# Mutating a nanobody against the spore protein Tlp

The surface this nanobody covers is helical, with acidic and basic side chains surrounding a patch of leucine and isoleucine. It belongs to Tlp, a small acid-soluble spore protein from Bacillaceae. All structures and outcomes here are computed, and none has been checked by experiment.

Target sequence: MVSKRDDRSDNAEKLSKIIQDTKENIHDSEASLEFTDSDLQKKAIQDKNQRRKHSIQALENEVKDETKQ

Starting nanobody: QVQLQESGGGLVQAGGSLRLSCAASGQTFSVRYMGWFRQAPGKEREFVALIRLRRGTTYYADSVQGRFTISRDNAETTVYLQMNSLKPEDTAVYYCAAIDDPYYLRAEYIDYWGQGTQVTVSS

Structure prediction before any mutation:
């Protein structure tokens, strides 16, 4: 699958901004756990935050690849 | 569930302007971002613009940077796309999109879609 092209410095900048946004979304969601009563809902928030962490890792690797140029 | 309703599409001459609107309803507290993708015939749906509703952070595709402006209303349930200096290459069906996280800015990661509105830019 082809995704990224020759504007790699611009892509790195956008991806870095997305990484920061996603870190903030994790933080906001972790704060909400204190006000969440349902064990099912707590699990869903925690699972989503794990996916966010994996997404950050993938995006950080992509930024490294784009900045090698 | 979130429902998205677009409006504002139409036919316009090259160099002209249009404003698209998208209103969200339903469980809107479950999405943090709204924006626009577009699809020309025979092409994949591509990113146009996205706004972080609570903080106002914006993202634009390179092809529209400086010509298009995304904004939101005070209630953070409606977003607008002001499209200036339109080119024939901007001709597409424009889809409102909503998502909780903006991973890669790609269509496969979007949680909710509108029905689409046609924008046609004639030369």
């Amino acid at each position: 699958m082809v995704s990224k092209r020759d504007d790699r410095s611009d892509n790195a900048e956008k991806l870095s901004k997305i990484i920061q946004d996603t870190k903030e979304n994790i933080h906001d969601s972790e704060a909400s756990l204190e006000f969440t009563d349902s064990d099912l809902q707590k699990k869903a928030i925690q699972d989503k935050n794990q996916r966010r962490k994996h997404s950050i890792q993938a995006l950080e690797n992509e930024v490294k690849d784009e900045t090698k140029q | 569930q979130v429902q998205l309703q677009e409006s504002g599409g139409g036919l316009v001459q090259a160099g002209g302007s249009l404003r698209l609107s998208c209103a969200a309803s339903g469980q809107t507290f479950s999405v943090r971002y709204m924006g626009w993708f577009r699809q020309a015939p025979g092409k994949e749906r591509e990113f146009v613009a996205l706004i972080r509703l609570r903080r106002g952070t914006t993202y634009y595709a390179d092809s529209v940077q400086g010509r298009f402006t995304i904004s939101r209303d005070n209630a953070e349930t409606t977003v607008y796309l002001q499209m200036n200096s339109l080119k024939p290459e901007d001709t597409a069906v424009y889809y409102c999109a909503a998502i909780d996280d903006p991973y890669y800015l790609r269509a496969e990661y979007i949680d909710y879609w509108g029905q689409g509105t046609q924008v046609t830019v004639s030369s």

Numbering runs sequentially along each chain rather than following an antibody scheme. At the outset, the binder's CDR1 and CDR2 face target Lys17 through Asn25, while CDR3 reaches from target Ile18 across to Lys48, Arg52, Leu59 and Glu62. Each trial mutates the working design, meaning the best one so far, and is compared with it.

## Trial 1: Tyr33Phe and Tyr104Ala

Following Tyr33Phe and Tyr104Ala, predicted binding to the target is greatly reduced. In CDR1, Tyr33 hydrogen-bonds to target Asp21, which phenylalanine cannot do without a hydroxyl. In CDR3, Tyr104 rests against target Leu59 and Glu62, and alanine removes that ring. The variant has no reliable modelled placement, and either loss could be responsible.

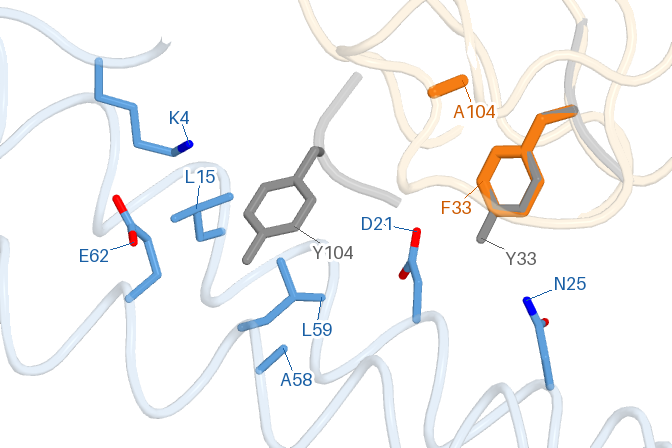
Tyr33Phe and Tyr104Ala laid onto the earlier pose near target Asp21, Leu59 and Glu62, with old side chains gray, new ones orange and target residues blue. In every panel, a dashed line is a polar contact in that particular model; only those that persist from model to model count as bonds in the text.

## Trial 2: Asp100Glu

Compared with the working design, the binder carrying Asp100Glu shows a predicted loss of affinity. Asp100 in CDR3 forms salt bridges with target Lys48 and Arg52. Glutamate keeps the charge but adds a methylene, and the complex becomes too uncertain to read contacts from. Side-chain length may matter here as well as charge.

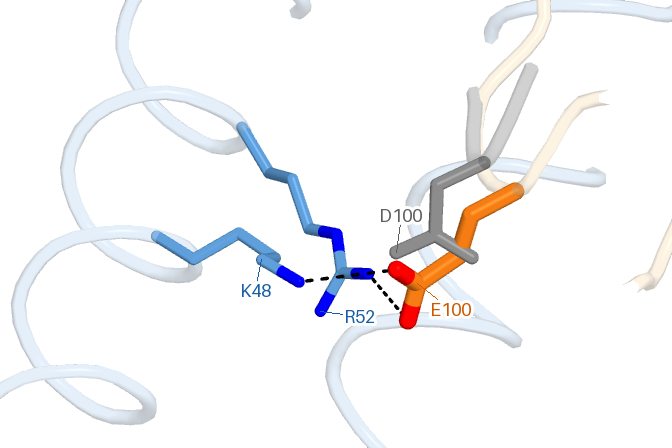
Asp100Glu beside target Lys48 and Arg52.

## Trial 3: Arg32Lys and Tyr103His

The affinity of the variant with Arg32Lys and Tyr103His is estimated to be lower than that of the working design. Arg32 in CDR1 lies against target Asn25, close to the like charge of target Arg52, while Tyr103 in CDR3 touches target Ser55 and Leu59. Both replacements are smaller, but no trustworthy pose emerges, and their effects cannot be separated.

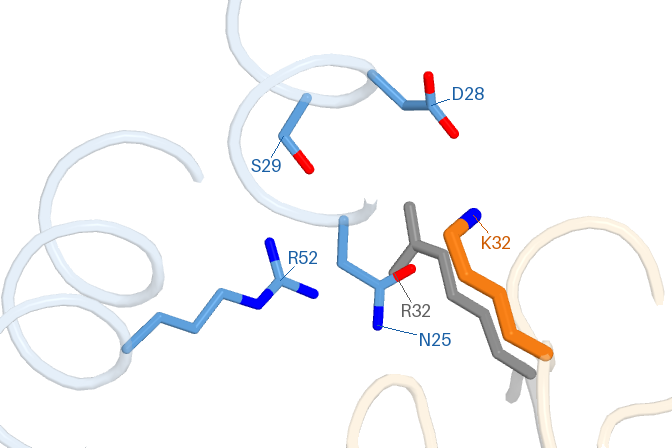
Arg32Lys near target Asn25, Asp28, Ser29 and Arg52.

## Trial 4: Tyr104Trp

With Tyr104Trp, modelled binding is enhanced. Tryptophan keeps tyrosine's contacts with target Leu59 and Glu62 and extends to Leu15 and Ala58. The broader indole probably covers this largely nonpolar patch more completely.

Elsewhere, binder Tyr33 gains a hydrogen bond to target Asn25, binder Tyr59 gains one to the backbone of target Lys17, and binder Leu105 now meets target Lys14. Trp104 joins the working design.

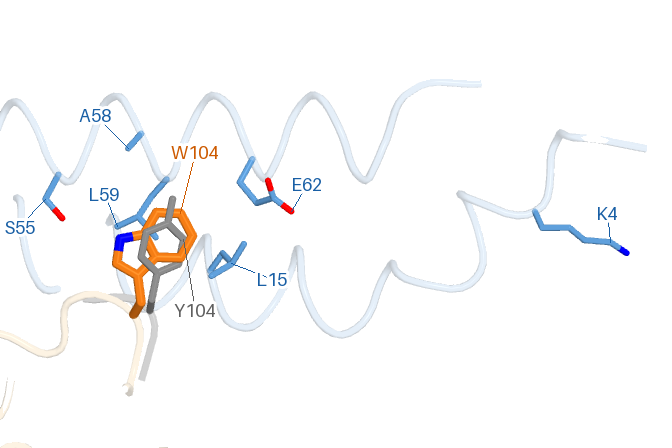
Tyr104Trp among target Leu15, Ala58, Leu59 and Glu62.

## Trial 5: Tyr103Thr

Relative to the working design, the binder carrying Tyr103Thr shows a large computed loss of affinity. With Trp104 beside it, Tyr103 now hydrogen-bonds to target Lys48. Threonine also has a hydroxyl, but on a short, branched side chain unlikely to reach as far, and the variant cannot be placed with confidence. Losing the ring may also change how the loop sits.

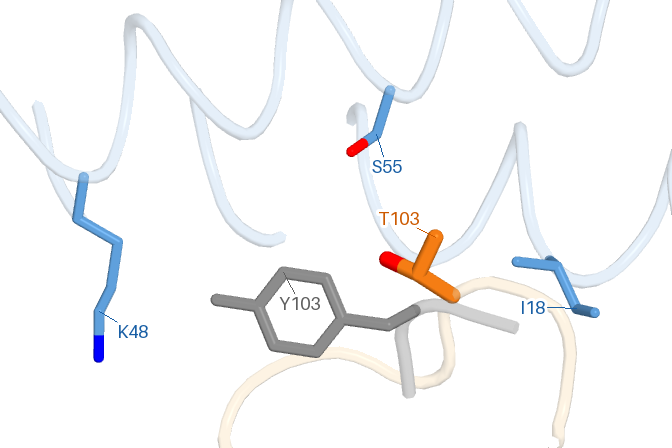
Tyr103Thr near target Ile18, Lys48 and Ser55.

## Trial 6: Trp104Lys and Leu105Trp

The variant with Trp104Lys and Leu105Trp is estimated to have far lower affinity than the working design. Lysine puts a flexible, charged chain where the indole covers target Leu15, Ala58, Leu59 and Glu62. Next door in CDR3, tryptophan adds bulk where Leu105 fits against target Lys14 and Ile18. No dependable pose remains, and either mutation could disturb the nonpolar packing.

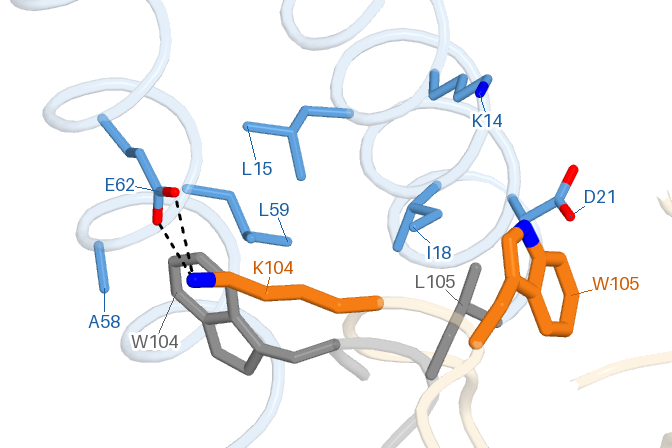
Trp104Lys and Leu105Trp facing target Lys14, Leu15, Ile18, Leu59 and Glu62.

## Trial 7: Asp100Glu

After Asp100Glu, this time alongside Trp104, predicted binding is reduced. Glutamate keeps aspartate's salt bridges to target Lys48 and Arg52, so the contact changes lie elsewhere. Binder Arg32 gains a hydrogen bond to target Asn25 and a salt bridge to Asp28, and binder Asp62 is no longer near the like charge of target Asp10.

However, binder Tyr33 loses its bond to target Asn25, and Trp104 loses touch with target Leu15. One reading is that the longer acid keeps its partners by shifting the rest of the interface.

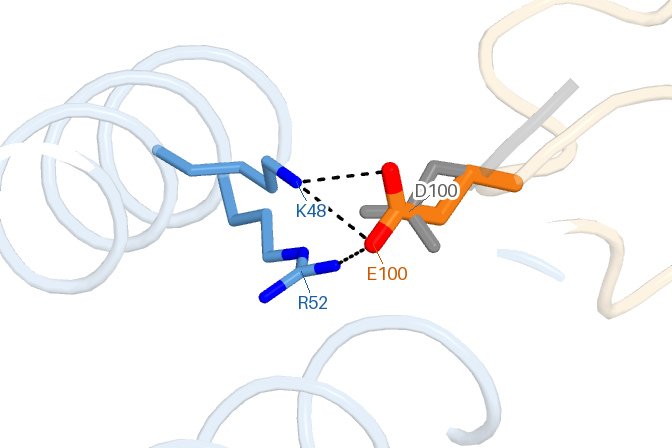
Asp100Glu with target Lys48 and Arg52.

## Trial 8: Asp100Gln

Against the working design, the binder carrying Asp100Gln shows a steep predicted loss of affinity. Glutamine has glutamate's length without its charge, so it cannot form salt bridges with target Lys48 and Arg52, and the binder's placement becomes uncertain. Together with the glutamate results, this suggests that charge matters most here and that a short side chain delivers it best.

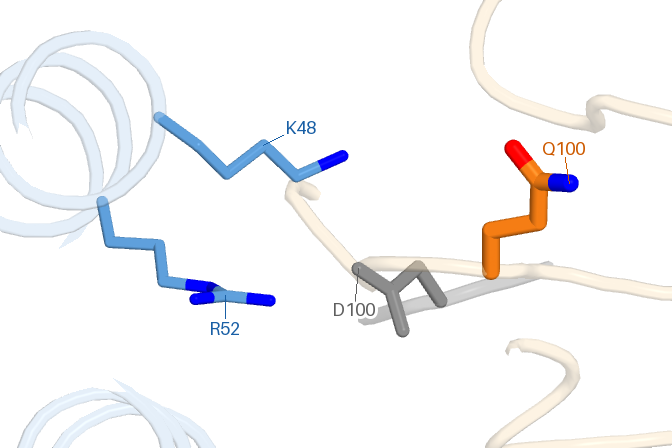
Asp100Gln laid onto the earlier pose, next to target Lys48 and Arg52.

## Trial 9: Tyr103Phe

The Tyr103Phe variant's affinity is estimated to be lower than that of the working design. Without the hydroxyl, the hydrogen bond to target Lys48 disappears, and the ring leans on target Ser55 instead. The drop is smaller than with threonine, so both a ring and a polar group seem useful.

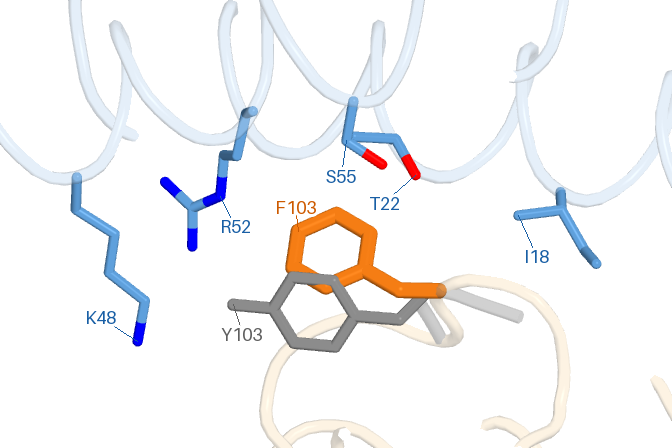
Tyr103Phe near target Lys48, Arg52 and Ser55.

## Trial 10: Leu105Phe

Following Leu105Phe, computed binding is sharply reduced. Leucine sits against target Lys14 and Ile18, whereas the phenylalanine variant finds no convincing position on the target. Both residues are hydrophobic, so the likely problem is shape, with a larger, rigid ring fitting poorly here.

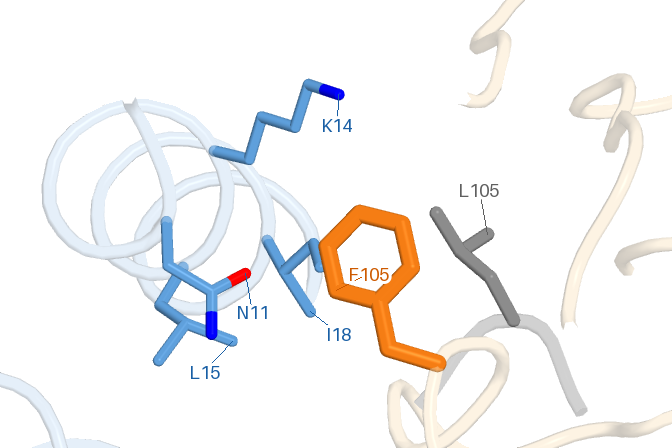
Leu105Phe near target Lys14, Leu15 and Ile18.

## Trial 11: Ile99Ala and Trp104Tyr

Compared with the working design, the binder carrying Ile99Ala and Trp104Tyr shows a large predicted loss of affinity. Restoring tyrosine gives up the indole that reaches target Leu15 and Ala58, and Ile99 in CDR3 has no consistent target contact. The variant lacks a reliable pose, although it differs from the starting nanobody only by Ala99. That hints that Ile99 supports the loop's shape.

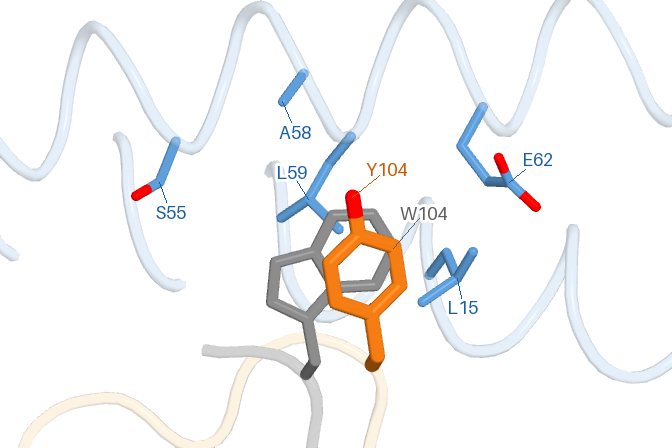
Trp104Tyr among target Leu15, Ala58, Leu59 and Glu62.

## Trial 12: Leu105Val

The Leu105Val variant's affinity is estimated to be far below that of the working design. Valine is shorter and branches nearer the backbone, so it may fall short of target Lys14 and Ile18, though the pose is too uncertain to tell. With phenylalanine also disfavored, this position appears to need leucine's particular size and shape.

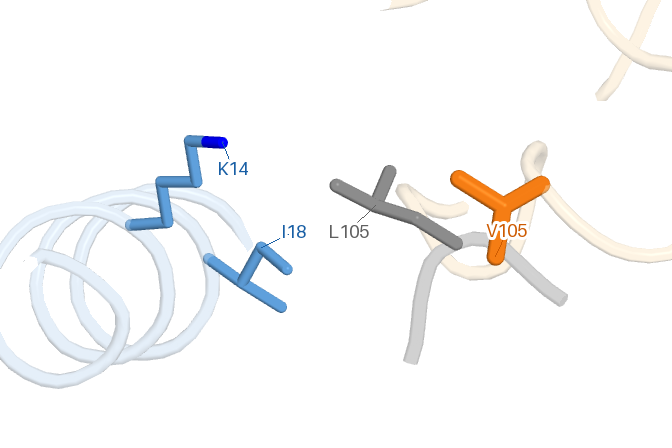
Leu105Val facing target Lys14 and Ile18.

## Trial 13: Tyr103His

Following Tyr103His, predicted binding is enhanced. Histidine gives up tyrosine's hydrogen bond to target Lys48 and only grazes Ile18 and Leu59, so the contacts do not explain the gain. A compact polar ring may suit the loop, which would fit the poorer results for threonine and phenylalanine.

In trial 3, this mutation came with Arg32Lys and without Trp104, and either difference could account for the loss there. His103 is carried forward.

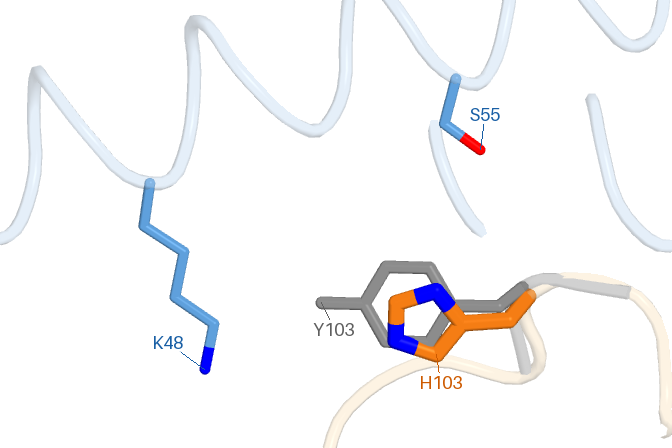
Tyr103His near target Lys48 and Ser55.

## Trial 14: Ile99Ser and Trp104Tyr

Relative to the working design, the binder carrying Ile99Ser and Trp104Tyr shows a severe modelled loss of affinity. Tyrosine again shrinks the ring covering target Leu15, Ala58, Leu59 and Glu62. Serine puts a small polar group in place of Ile99, which has no steady partner on the target. No credible pose results, and the share due to each mutation is unknown.

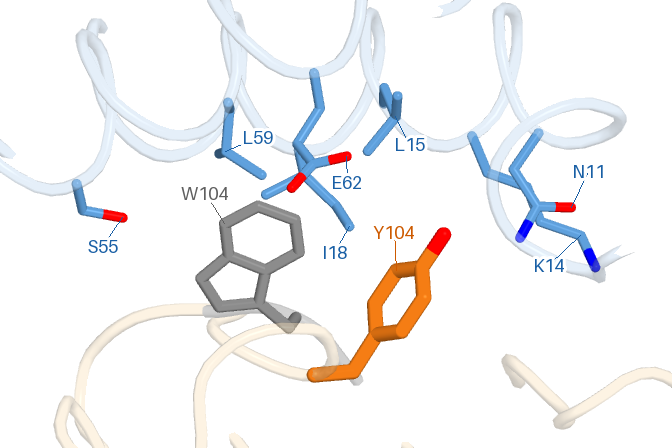
Trp104Tyr near target Leu15, Ile18, Leu59 and Glu62.

## Trial 15: Arg52Lys and Thr58Ile

The variant with Arg52Lys and Thr58Ile, both in the binder's CDR2, is estimated to have higher affinity than the working design. Lysine preserves arginine's salt bridges to target Asp21 and Glu24 and its hydrogen bond to Asn25. Isoleucine keeps threonine's hydrogen bond to target Lys17, which uses the binder's backbone and so needs no hydroxyl.

The new contacts are elsewhere: binder Arg32 hydrogen-bonds to target Ser29, and binder Arg55 settles against target Glu24. A subtle repositioning may explain the gain, but neither mutation can be credited alone. Both enter the working design.

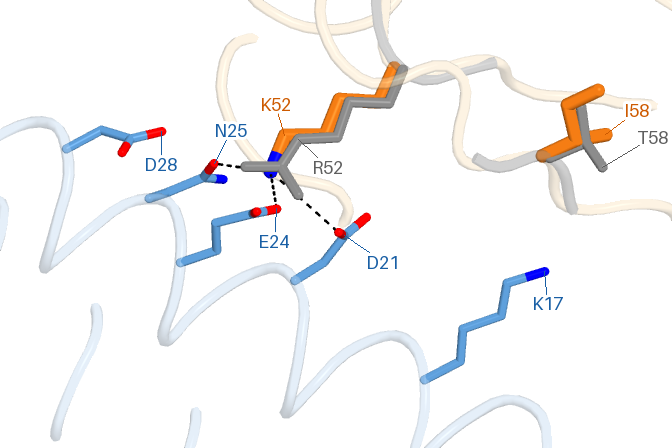
Arg52Lys and Thr58Ile near target Lys17, Asp21, Glu24 and Asn25.

## Trial 16: Tyr59Arg

With Tyr59Arg, expected binding is greatly reduced. Tyr59 in CDR2 lies across target Lys17 and Ile18 and hydrogen-bonds to Asp21 and the Lys17 backbone. Arginine could in principle pair with Asp21, but the variant has no dependable placement. It probably suffers from losing the ring and bringing positive charge near target Lys14 and Lys17.

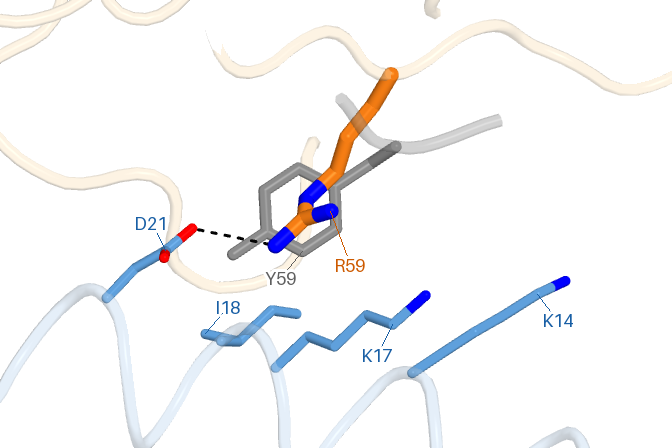
Tyr59Arg beside target Lys14, Lys17, Ile18 and Asp21.

## Trial 17: Trp104Asn

Compared with the working design, the binder carrying Trp104Asn shows a predicted loss of affinity. Where tryptophan spans target Leu15, Ala58, Leu59 and Glu62, asparagine merely brushes Ile18 and Leu59. Binder Leu105 also loses contact with target Lys14. A small polar amide apparently leaves too much of this patch uncovered.

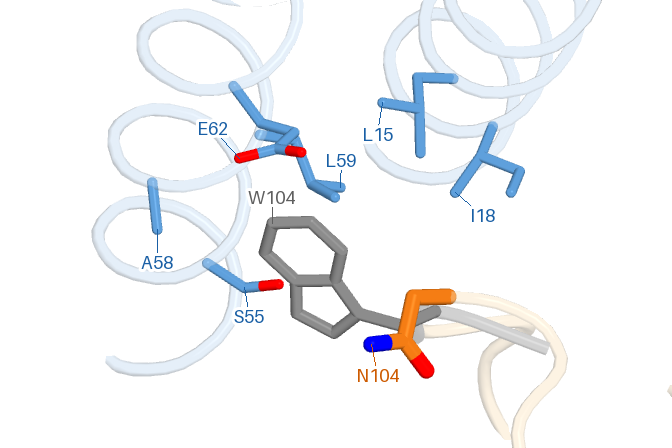
Trp104Asn near target Leu15, Ile18, Ala58, Leu59 and Glu62.

## What Tlp wants from a binder

The best design comes from trial 15 and carries Arg52Lys, Thr58Ile, Tyr103His and Tyr104Trp. It is predicted to bind far better than the starting nanobody, with moderate confidence in the modelled interface.

Final sequence: QVQLQESGGGLVQAGGSLRLSCAASGQTFSVRYMGWFRQAPGKEREFVALIKLRRGTIYYADSVQGRFTISRDNAETTVYLQMNSLKPEDTAVYYCAAIDDPHWLRAEYIDYWGQGTQVTVSS

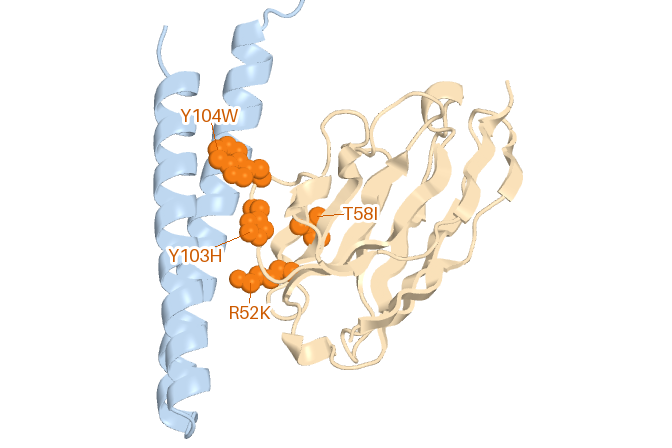
The whole final complex, with the target pale blue, the binder pale orange and the side chains that differ from the start as orange spheres.

In CDR3, the predictions favor a broad tryptophan at 104 over target Leu15, Ala58 and Leu59, with leucine at 105 against target Lys14 and Ile18. They favor a short acid at 100, which joins binder Asp101 in engaging the basic patch of target Lys48 and Arg52. Position 103 does best with a polar ring, specifically histidine when beside Trp104, despite little direct contact.

Along the target's Lys17 to Asp28 stretch, the favored design uses Tyr59 and Tyr33 for packing and hydrogen bonds, with Lys52 and Arg55 meeting the target's acids. Of these, only position 59 was tested alone.

The predictions argue against shrinking the ring at 104, resizing Leu105, lengthening or neutralizing Asp100, putting threonine or phenylalanine at 103, or replacing Tyr59 with arginine. More tentatively, they also discourage trimming Ile99.